User: One tyrosine on the target, a metal-dependent phosphohydrolase from Flavobacteriaceae, meets both the opening loop and two helices of a 63-residue minibinder.

Target: MDHCHSLLNNSRCGKLPYHNIQHTFEVYQYVQRIADYENLTPHEKEIVVLASLFHDTGNSNTYKGHEKVSAENAFRFLSNIGYPQDDIEKVCSCIEATQMPQAPKTKLEEIVCDADLAHLGTNGFRTKNKLLRSEWFKCLNKNYTDKEWLENNICFLESHTYFTRYGQDILFPKKQKNLQLLKQAYHRLLAKE

Starting binder: MSRAAWLLKEAVEEIEASGDEALKEEFPDLTAFFKEPVAVIEKYERIRAEYGLNDEEFDDFIQ

Modelled complex:
């Protein structure tokens, strides 16, 4: 329905195709797994888990630059309930580190960054990738051809790195398999031209 | 449920139960946003514990 699609493009109402509650839940799961693999203290683990729960809340206000809004949301909410200020700053720093391109400066930031892109190293990659393509069309007016989308994703996966030991040991092997599948699809597309 | 998720659950419940309309108005989107993730967390963690699922089995289940 063209009217329904137009309304979604003009507002931030409702559920986004990729940045939704399922994504938040998955990042919540992965920060805990990575934190345990990296032997974080309970205190450090709490910080990265809070960051995961807040990290996409800014999408209700803006799509581009949502990380800063998400960090502001975390700051205001956690301050209101009396969470320690030094810990709030770490939560906000982790949220902001999810902005692309990723350039984490601390172990906690590395954990949240890897969790945010964990799907690259999972069997669910293709499904999530299709959702992201749909979201970019709706929210950023990016209408990629199949060829352009494959090229963009091959470039992205080749430039991406996992920072944590979990990312390297557990996620990286499947990410490389997903990259090879993208390259195979790209070469098949080129053979048809 | 993680300690972080319990903190947020309790904070949302306190905001909703309060008579402080300014507080409710300050965080309406956040309180609404966290209700569903907290419920999802509780449900899936209960199922994971009941069936003794490892990470791979759990990921397949929630797909």
């Amino acid at each position: 329905m063209d009217h329904c699609h137009s309304l979604l493009n003009n507002s931030r109402c409702g559920k986004l195709p990729y940045h939704n509650i399922q994504h938040t839940f998955e990042v919540y799961q992965y920060v805990q797994r990575i934190a345990d693999y990296e032997n974080l203290t309970p205190h450090e683990k709490e910080i990265v888990v809070l960051a995961s729960l807040f990290h996409d809340t800014g999408n209700s206000n803006t799509y581009k630059g949502h990380e800063k809004v998400s960090a502001e949301n975390a700051f205001r909410f956690l301050s209101n309930i009396g969470y320690p200020q030094d810990d709030i700053e770490k939560v906000c720093s982790c949220i902001e580190a999810t902005q692309m391109p990723q350039a984490p400066k601390t172990k906690l930031e590395e954990i949240v960054c890897d969790a945010d892109l964990a799907h690259l190293g999972t069997n669910g990659f293709r499904t999530k990738n299709k959702l992201l393509r749909s979201e970019w069309f709706k929210c950023l007016n990016k209408n990629y051809t199949d060829k352009e989308w494959l090229e963009n994703n091959i470039c992205f996966l080749e430039s991406h790195t996992y920072f944590t030991r979990y990312g390297q040991d557990i996620l990286f092997p499947k990410k490389q398999k997903n990259l090879q599948l993208l390259k195979q699809a790209y070469h098949r597309l080129l053979a048809k031209e | 449920m993680s300690r972080a998720a319990w903190l947020l659950k309790e904070a949302v419940e306190e905001i909703e139960a309060s008579g402080d309309e300014a507080l409710k108005e300050e965080f309406p989107d956040l309180t609404a946003f966290f209700k569903e993730p907290v419920a999802v967390i509780e449900k899936y963690e209960r199922i994971r514990a009941e069936y003794g699922l490892n990470d791979e089995e759990f990921d397949d289940f929630i797909q």

What surrounds that tyrosine?

Advisor: It is Tyr28, on a mostly helical face. The target offers nonpolar surface at Ile21, Phe25, Leu50, Leu53, Phe54 and Phe77, and charge at Arg33, Glu46 and Arg76. All structures here are modeled, so every effect on binding is a prediction.

User: Call the best binder so far the parent. How does the edit p.Phe33Tyr rank against the starting one?

Advisor: Above it in predicted binding, so this design becomes the parent. In the binder's second helix, Phe33 rests on the target's Thr57. Tyrosine keeps that contact, reaches the target's Cys13 and hydrogen-bonds to its Thr24. The gain probably comes from giving the ring a hydroxyl where a polar partner is available.

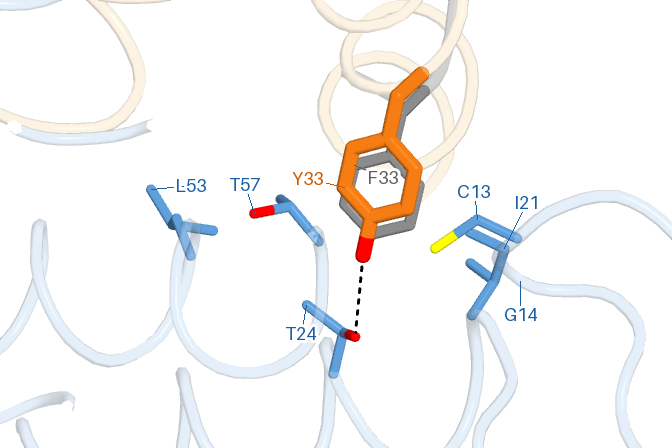
The edit p.Phe33Tyr near target Cys13, Thr24 and Thr57, with the old side chain gray, the new one orange and target residues blue. Dashes in these pictures mark polar contacts in a single prediction; a bond that most other predictions lack is treated as absent in the text.

User: Describe how a design with p.Ala5Tyr and p.Phe34Tyr binds.

Advisor: Far more weakly than the parent, by prediction. In the first helix, Ala5 sits against target Tyr28, which the bulkier tyrosine only grazes, and binder Ser2 loses its backbone hydrogen bond there. Binder Phe34 lies on target Leu53, Phe54 and Thr57, while Tyr34 retains only Phe54. Crowding or a hydroxyl in oily surroundings could be responsible.

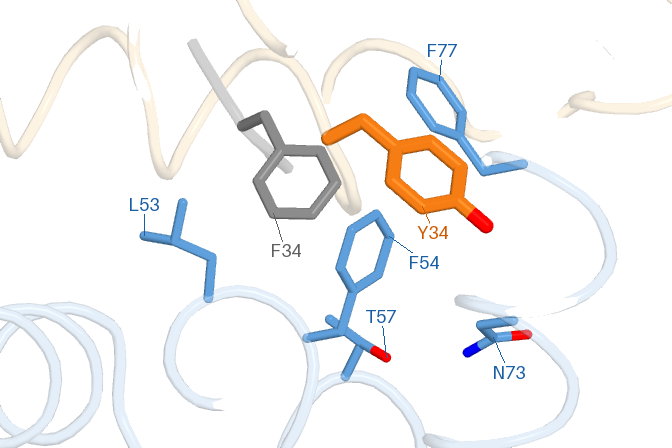
The edit p.Phe34Tyr beside target Leu53, Phe54 and Thr57.

User: Is p.Ser2Glu worth making?

Advisor: Probably not; binding is predicted to fall. In the binder's opening loop, Ser2 hydrogen-bonds to target Tyr28 through both backbone and side chain. Glutamate keeps the backbone bond and adds contact with target Gln32 and Val49, but that apparently cannot replace the short hydroxyl's bond.

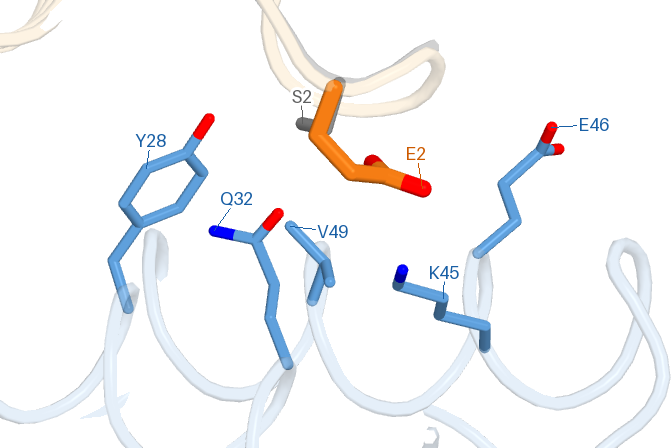
The edit p.Ser2Glu among target Tyr28, Gln32 and Val49.

User: Where do p.Glu26Arg and p.Phe27Tyr together rank?

Advisor: Far below the parent in the predictions. Both are in the second helix. Glu26 only brushes target Arg76, but arginine puts a like charge beside it. Binder Phe27 lies against target Arg76, Phe77 and Asn80; tyrosine trades its packing on Arg76 for a hydrogen bond to that residue's backbone. Repulsion is plausible, though the edits are not separated.

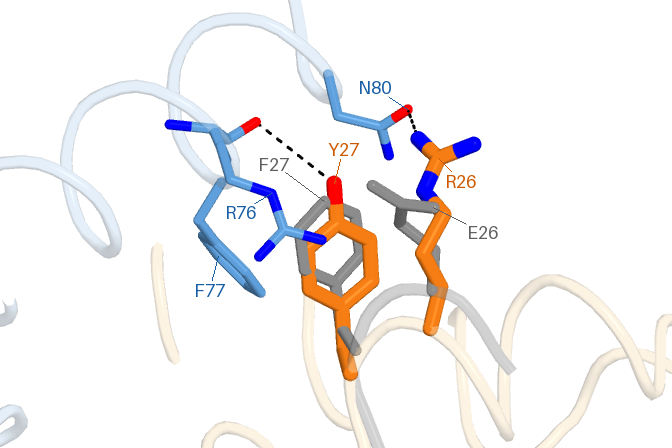
The edits p.Phe27Tyr and p.Glu26Arg beside target Arg76, Phe77 and Asn80.

User: How does the design with p.Asp55Gly bind?

Advisor: It is predicted to bind much more weakly, and the model cannot place it reliably. Asp55, in the binder's third helix, forms a salt bridge with target Arg33. Glycine removes the charge and tends to loosen helices, and either effect could matter.

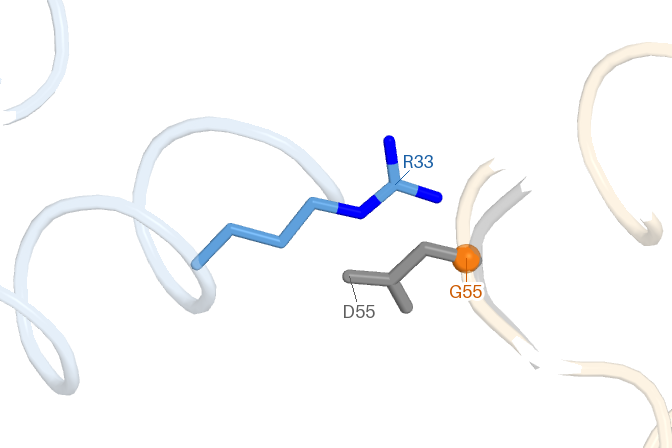
The edit p.Asp55Gly opposite target Arg33.

User: Would p.Ser2Met with p.Tyr33Gln pay off?

Advisor: Probably not; a steep drop in binding is expected. Methionine reaches target Lys45, Glu46 and Val49 but lacks serine's side-chain bond to Tyr28, which binder Ala5 also stops touching. Binder Gln33 stays on target Thr57 and bonds to Ser60, giving up Cys13 and Thr24. The new contacts seem a poor exchange for the old hydroxyl bonds.

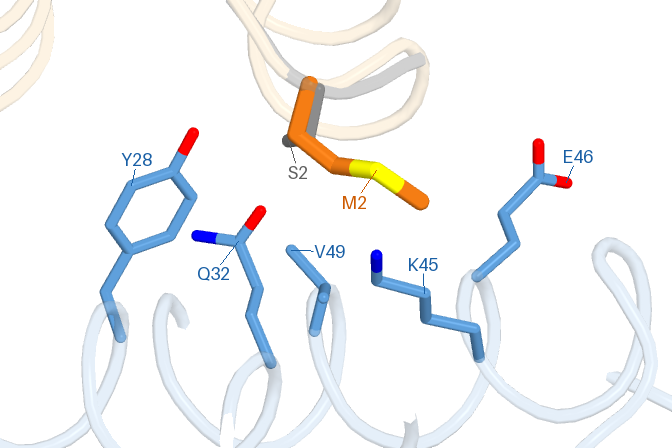
The edit p.Ser2Met among target Tyr28, Lys45, Glu46 and Val49.

User: How would you rank p.Glu36Asp, p.Glu45Phe and p.Asp55Ser combined?

Advisor: Far below the parent, by prediction, with no dependable pose to inspect. In the parent, Glu36 leans on target Ile21, Glu45 hydrogen-bonds to target Tyr28, and Asp55 pairs with target Arg33. The edits shorten the first and strip the others of their charge. Losing Asp55 may be enough, given the glycine result.

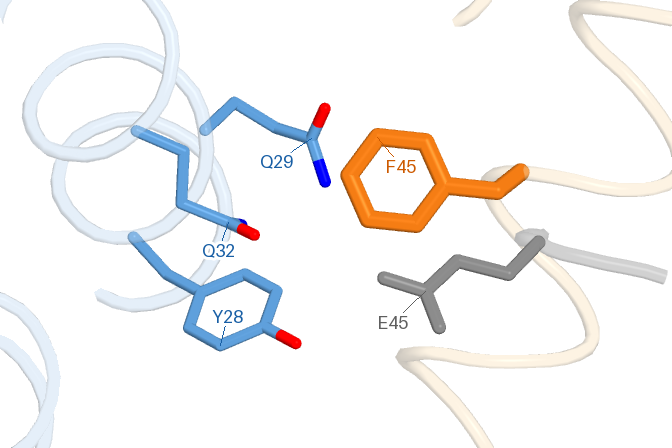
The edit p.Glu45Phe near target Tyr28, Gln29 and Gln32, with the variant laid onto the parent's pose.

User: Describe binding with p.Ala11Gly, p.Leu30Ala and p.Asp59Gly.

Advisor: Predicted binding is far weaker, and the placement is uncertain. In the parent, Ala11 touches target Phe77 and Ile81, while Leu30 covers target Thr57, Asn73 and Phe77. Binder Asp59 bonds to target Tyr30 and pairs with Arg33. Each edit removes contacting atoms, and the glycines may weaken helices, so no single cause stands out.

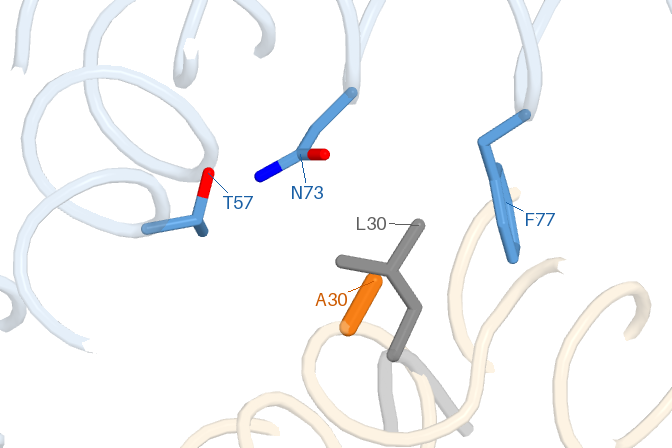
The edit p.Leu30Ala beside target Thr57, Asn73 and Phe77.

User: Is there a case for p.Phe27Lys plus p.Phe58Tyr?

Advisor: Probably not; binding is predicted to fall sharply, and no trustworthy pose emerges. Lysine replaces the ring lying on target Arg76, Phe77 and Asn80 with a positive charge, possibly repelling the arginine. In the third helix, Phe58 rests on target Phe25 and Gln29, where an added hydroxyl might not fit. Either edit could contribute.

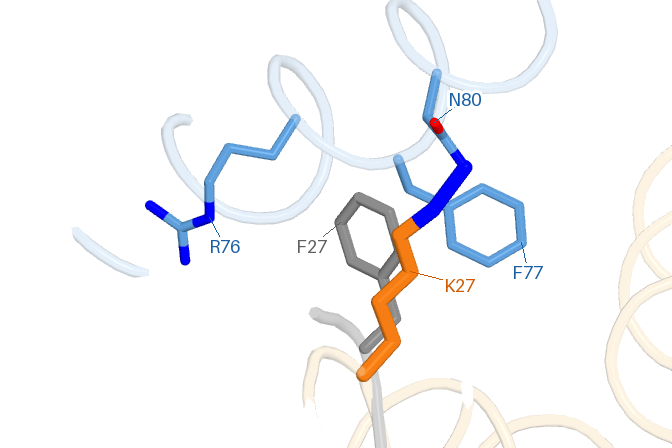
The edit p.Phe27Lys near target Arg76, Phe77 and Asn80.

User: Where does p.Ile15Asn rank?

Advisor: Below the parent in predicted binding. Ile15, in the first helix, touches target Phe77, whereas asparagine finds no lasting partner. Binder Leu8 also loses target Leu50, and binder Ala11 loses target Ile81. A polar residue here seems to loosen the helix's wider hydrophobic fit.

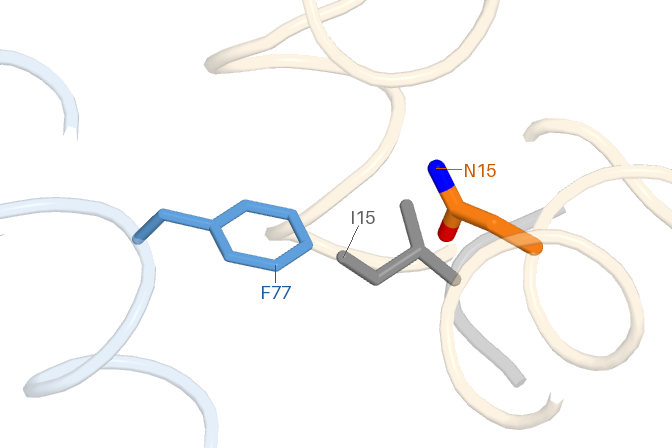
The edit p.Ile15Asn beside target Phe77.

User: How does p.Glu36Ser change binding?

Advisor: It becomes far weaker in the model. Binder Glu36 lies against target Ile21, which serine hardly reaches. Glutamate's longer chain may cover that residue or support the second helix, but this small contact change does not fully explain so large a loss.

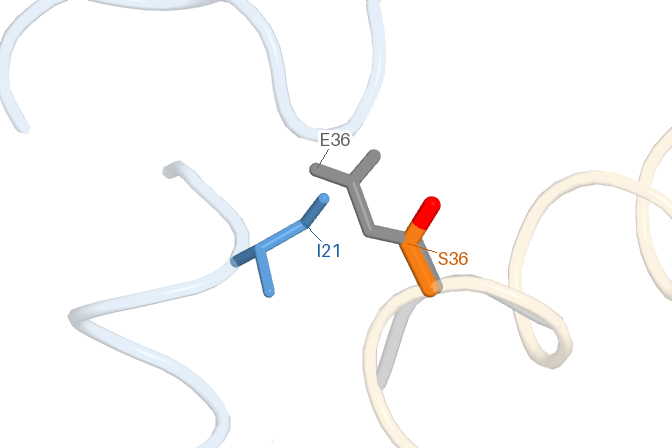
The edit p.Glu36Ser next to target Ile21.

User: Is p.Leu7Phe worthwhile?

Advisor: Probably not; weaker binding is predicted. In the first helix, Leu7 meets target Tyr83. Phenylalanine keeps that and adds target Ile81, while binder Ala4 picks up target Glu46. These contacts leave the decline unexplained, and show that touching more of the target need not help.

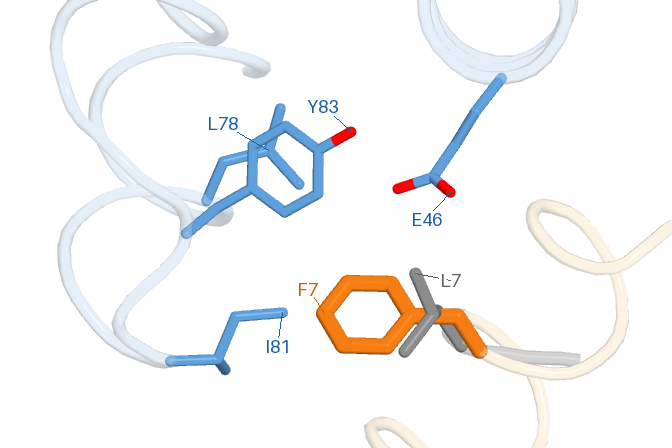
The edit p.Leu7Phe near target Glu46, Ile81 and Tyr83.

User: How do p.Pro37Met and p.Phe61Tyr rank as a pair?

Advisor: Far above the parent in predicted binding, and both carry forward into the new parent. In the second helix, Pro37 touches only target Ile21; methionine extends to Thr24, Phe25 and Leu53 as well. Neither residue at binder position 61 holds a target contact. Binder Phe34 loses target Thr57, and binder Glu45 its bond to target Tyr28. Methionine plausibly fills nonpolar space and suits a helix better than proline, but the edits are not tested apart.

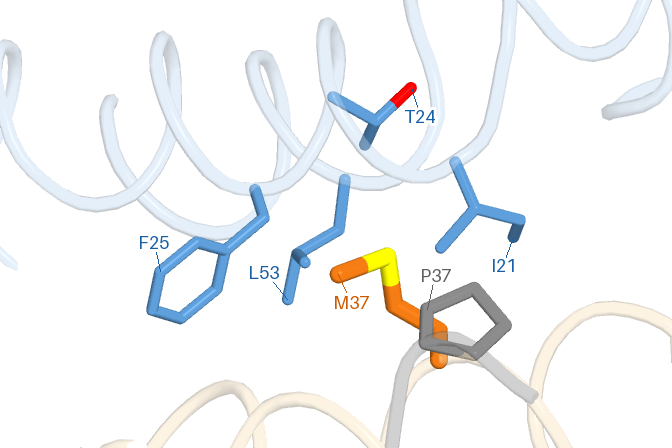
The edit p.Pro37Met among target Ile21, Thr24, Phe25 and Leu53.

User: Describe the design with p.Val40Thr.

Advisor: It is predicted to bind about as the parent does, so the parent stays. Valine and threonine have similar branched shapes, and both rest on target Ile21 and Phe25 from the second helix. Shape may matter more here than polarity.

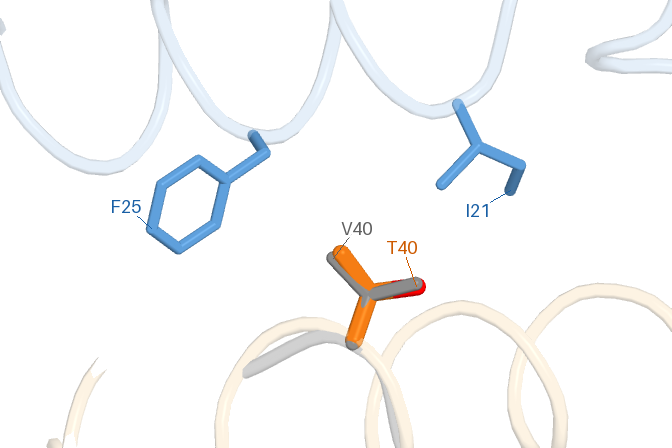
The edit p.Val40Thr against target Ile21 and Phe25.

User: Are p.Ala4Gly, p.Leu8Ile and p.Val40Thr worth combining?

Advisor: Not for binding; little change is expected. In the first helix, Ala4 sits on target Val49 and Leu50, which glycine merely skims, though binder Ser2 now reaches Val49. Binder Ile8 keeps leucine's contacts with target Leu50, Phe54 and Phe77 but loses Leu53. Binder Thr40 packs as valine does. The patch seems to tolerate this modest reshaping.

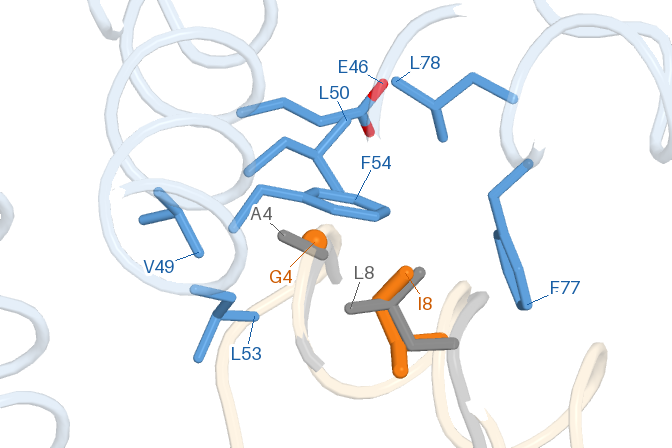
The edits p.Leu8Ile and p.Ala4Gly near target Val49, Leu50, Leu53 and Phe54.

User: Where do p.Ala4Gly and p.Leu8Ile rank with p.Asn54Thr?

Advisor: About level with the parent, by prediction, so nothing is kept. The first helix repacks as before, and binder position 54, in a loop, has no stable target contact either way. Binder Glu45 regains its bond to target Tyr28 without an evident benefit.

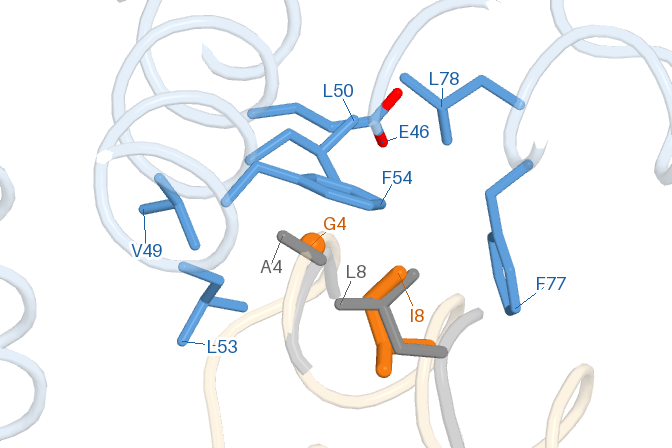
The edits p.Leu8Ile and p.Ala4Gly beside target Leu50, Phe54 and Phe77.

User: How does p.Leu8Ile with p.Val38Ile bind?

Advisor: Much like the parent in the model, and neither edit is retained. Ile8 again gives up target Leu53, while position 38 in the second helix stays off the interface. Binder Leu30 loses target Asn73 and binder Met37 loses target Leu53, apparently at little cost.

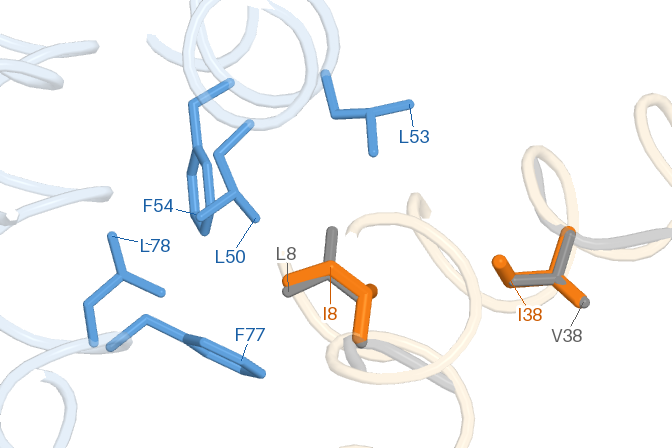
The edits p.Leu8Ile and p.Val38Ile, with target Leu50, Leu53, Phe54 and Phe77.

User: What about p.Ala4Gly, p.Leu8Ile and p.Pro28Lys. Worth it?

Advisor: Probably, yes. A gain in binding is predicted, and this becomes the parent. Binder Gly4 and Ile8 behave as before, and neither Pro28 nor Lys28 steadily touches the target. However, binder Glu26 now forms a salt bridge with target Arg76, and binder Phe34 reaches target Phe77. Since the first two edits give no gain in other combinations, replacing proline may let the second helix settle better, though that edit is never tested alone.

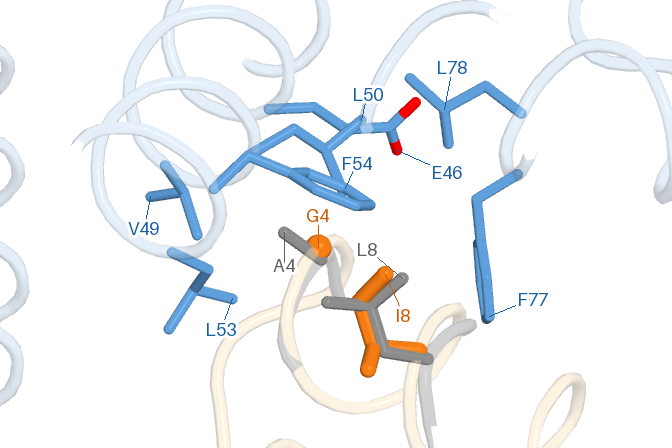
The edits p.Leu8Ile and p.Ala4Gly facing target Val49, Leu50, Phe54 and Phe77.

User: Which design is best overall?

Advisor: That one, carrying p.Ala4Gly, p.Leu8Ile, p.Pro28Lys, p.Phe33Tyr, p.Pro37Met and p.Phe61Tyr. Its modeled interface is confident, and its predicted binding is far better than the starting binder's.

Final binder: MSRGAWLIKEAVEEIEASGDEALKEEFKDLTAYFKEMVAVIEKYERIRAEYGLNDEEFDDYIQ

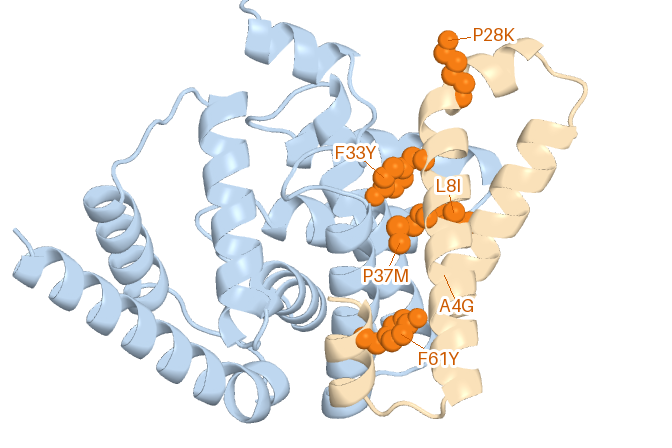
The final complex, with the target pale blue, the binder pale orange and side chains that differ from the start as orange spheres.

User: So what does this target want from a binder?

Advisor: The predictions favor fitted nonpolar side chains with well-placed polar partners. Around target Phe54 and Phe77, that means binder Leu or Ile at 8, Ile15, Phe27, Leu30 and Phe34. Around target Ile21 and Phe25, it means binder Met37, the long Glu36, Val or Thr at 40, and Phe58. Some of these preferences rest only on combined edits.

The favored hydroxyls are binder Ser2 for target Tyr28 and binder Tyr33 for target Thr24. The target's arginines suit acidic partners: binder Asp55 and Asp59 for Arg33, and binder Glu26 for Arg76.

The predictions argue against removing Asp55, shortening Glu36, making Ile15 polar or enlarging Ser2 or Leu7. More tentatively, they favor avoiding positive charge beside target Arg76 and proline in the binder's second helix.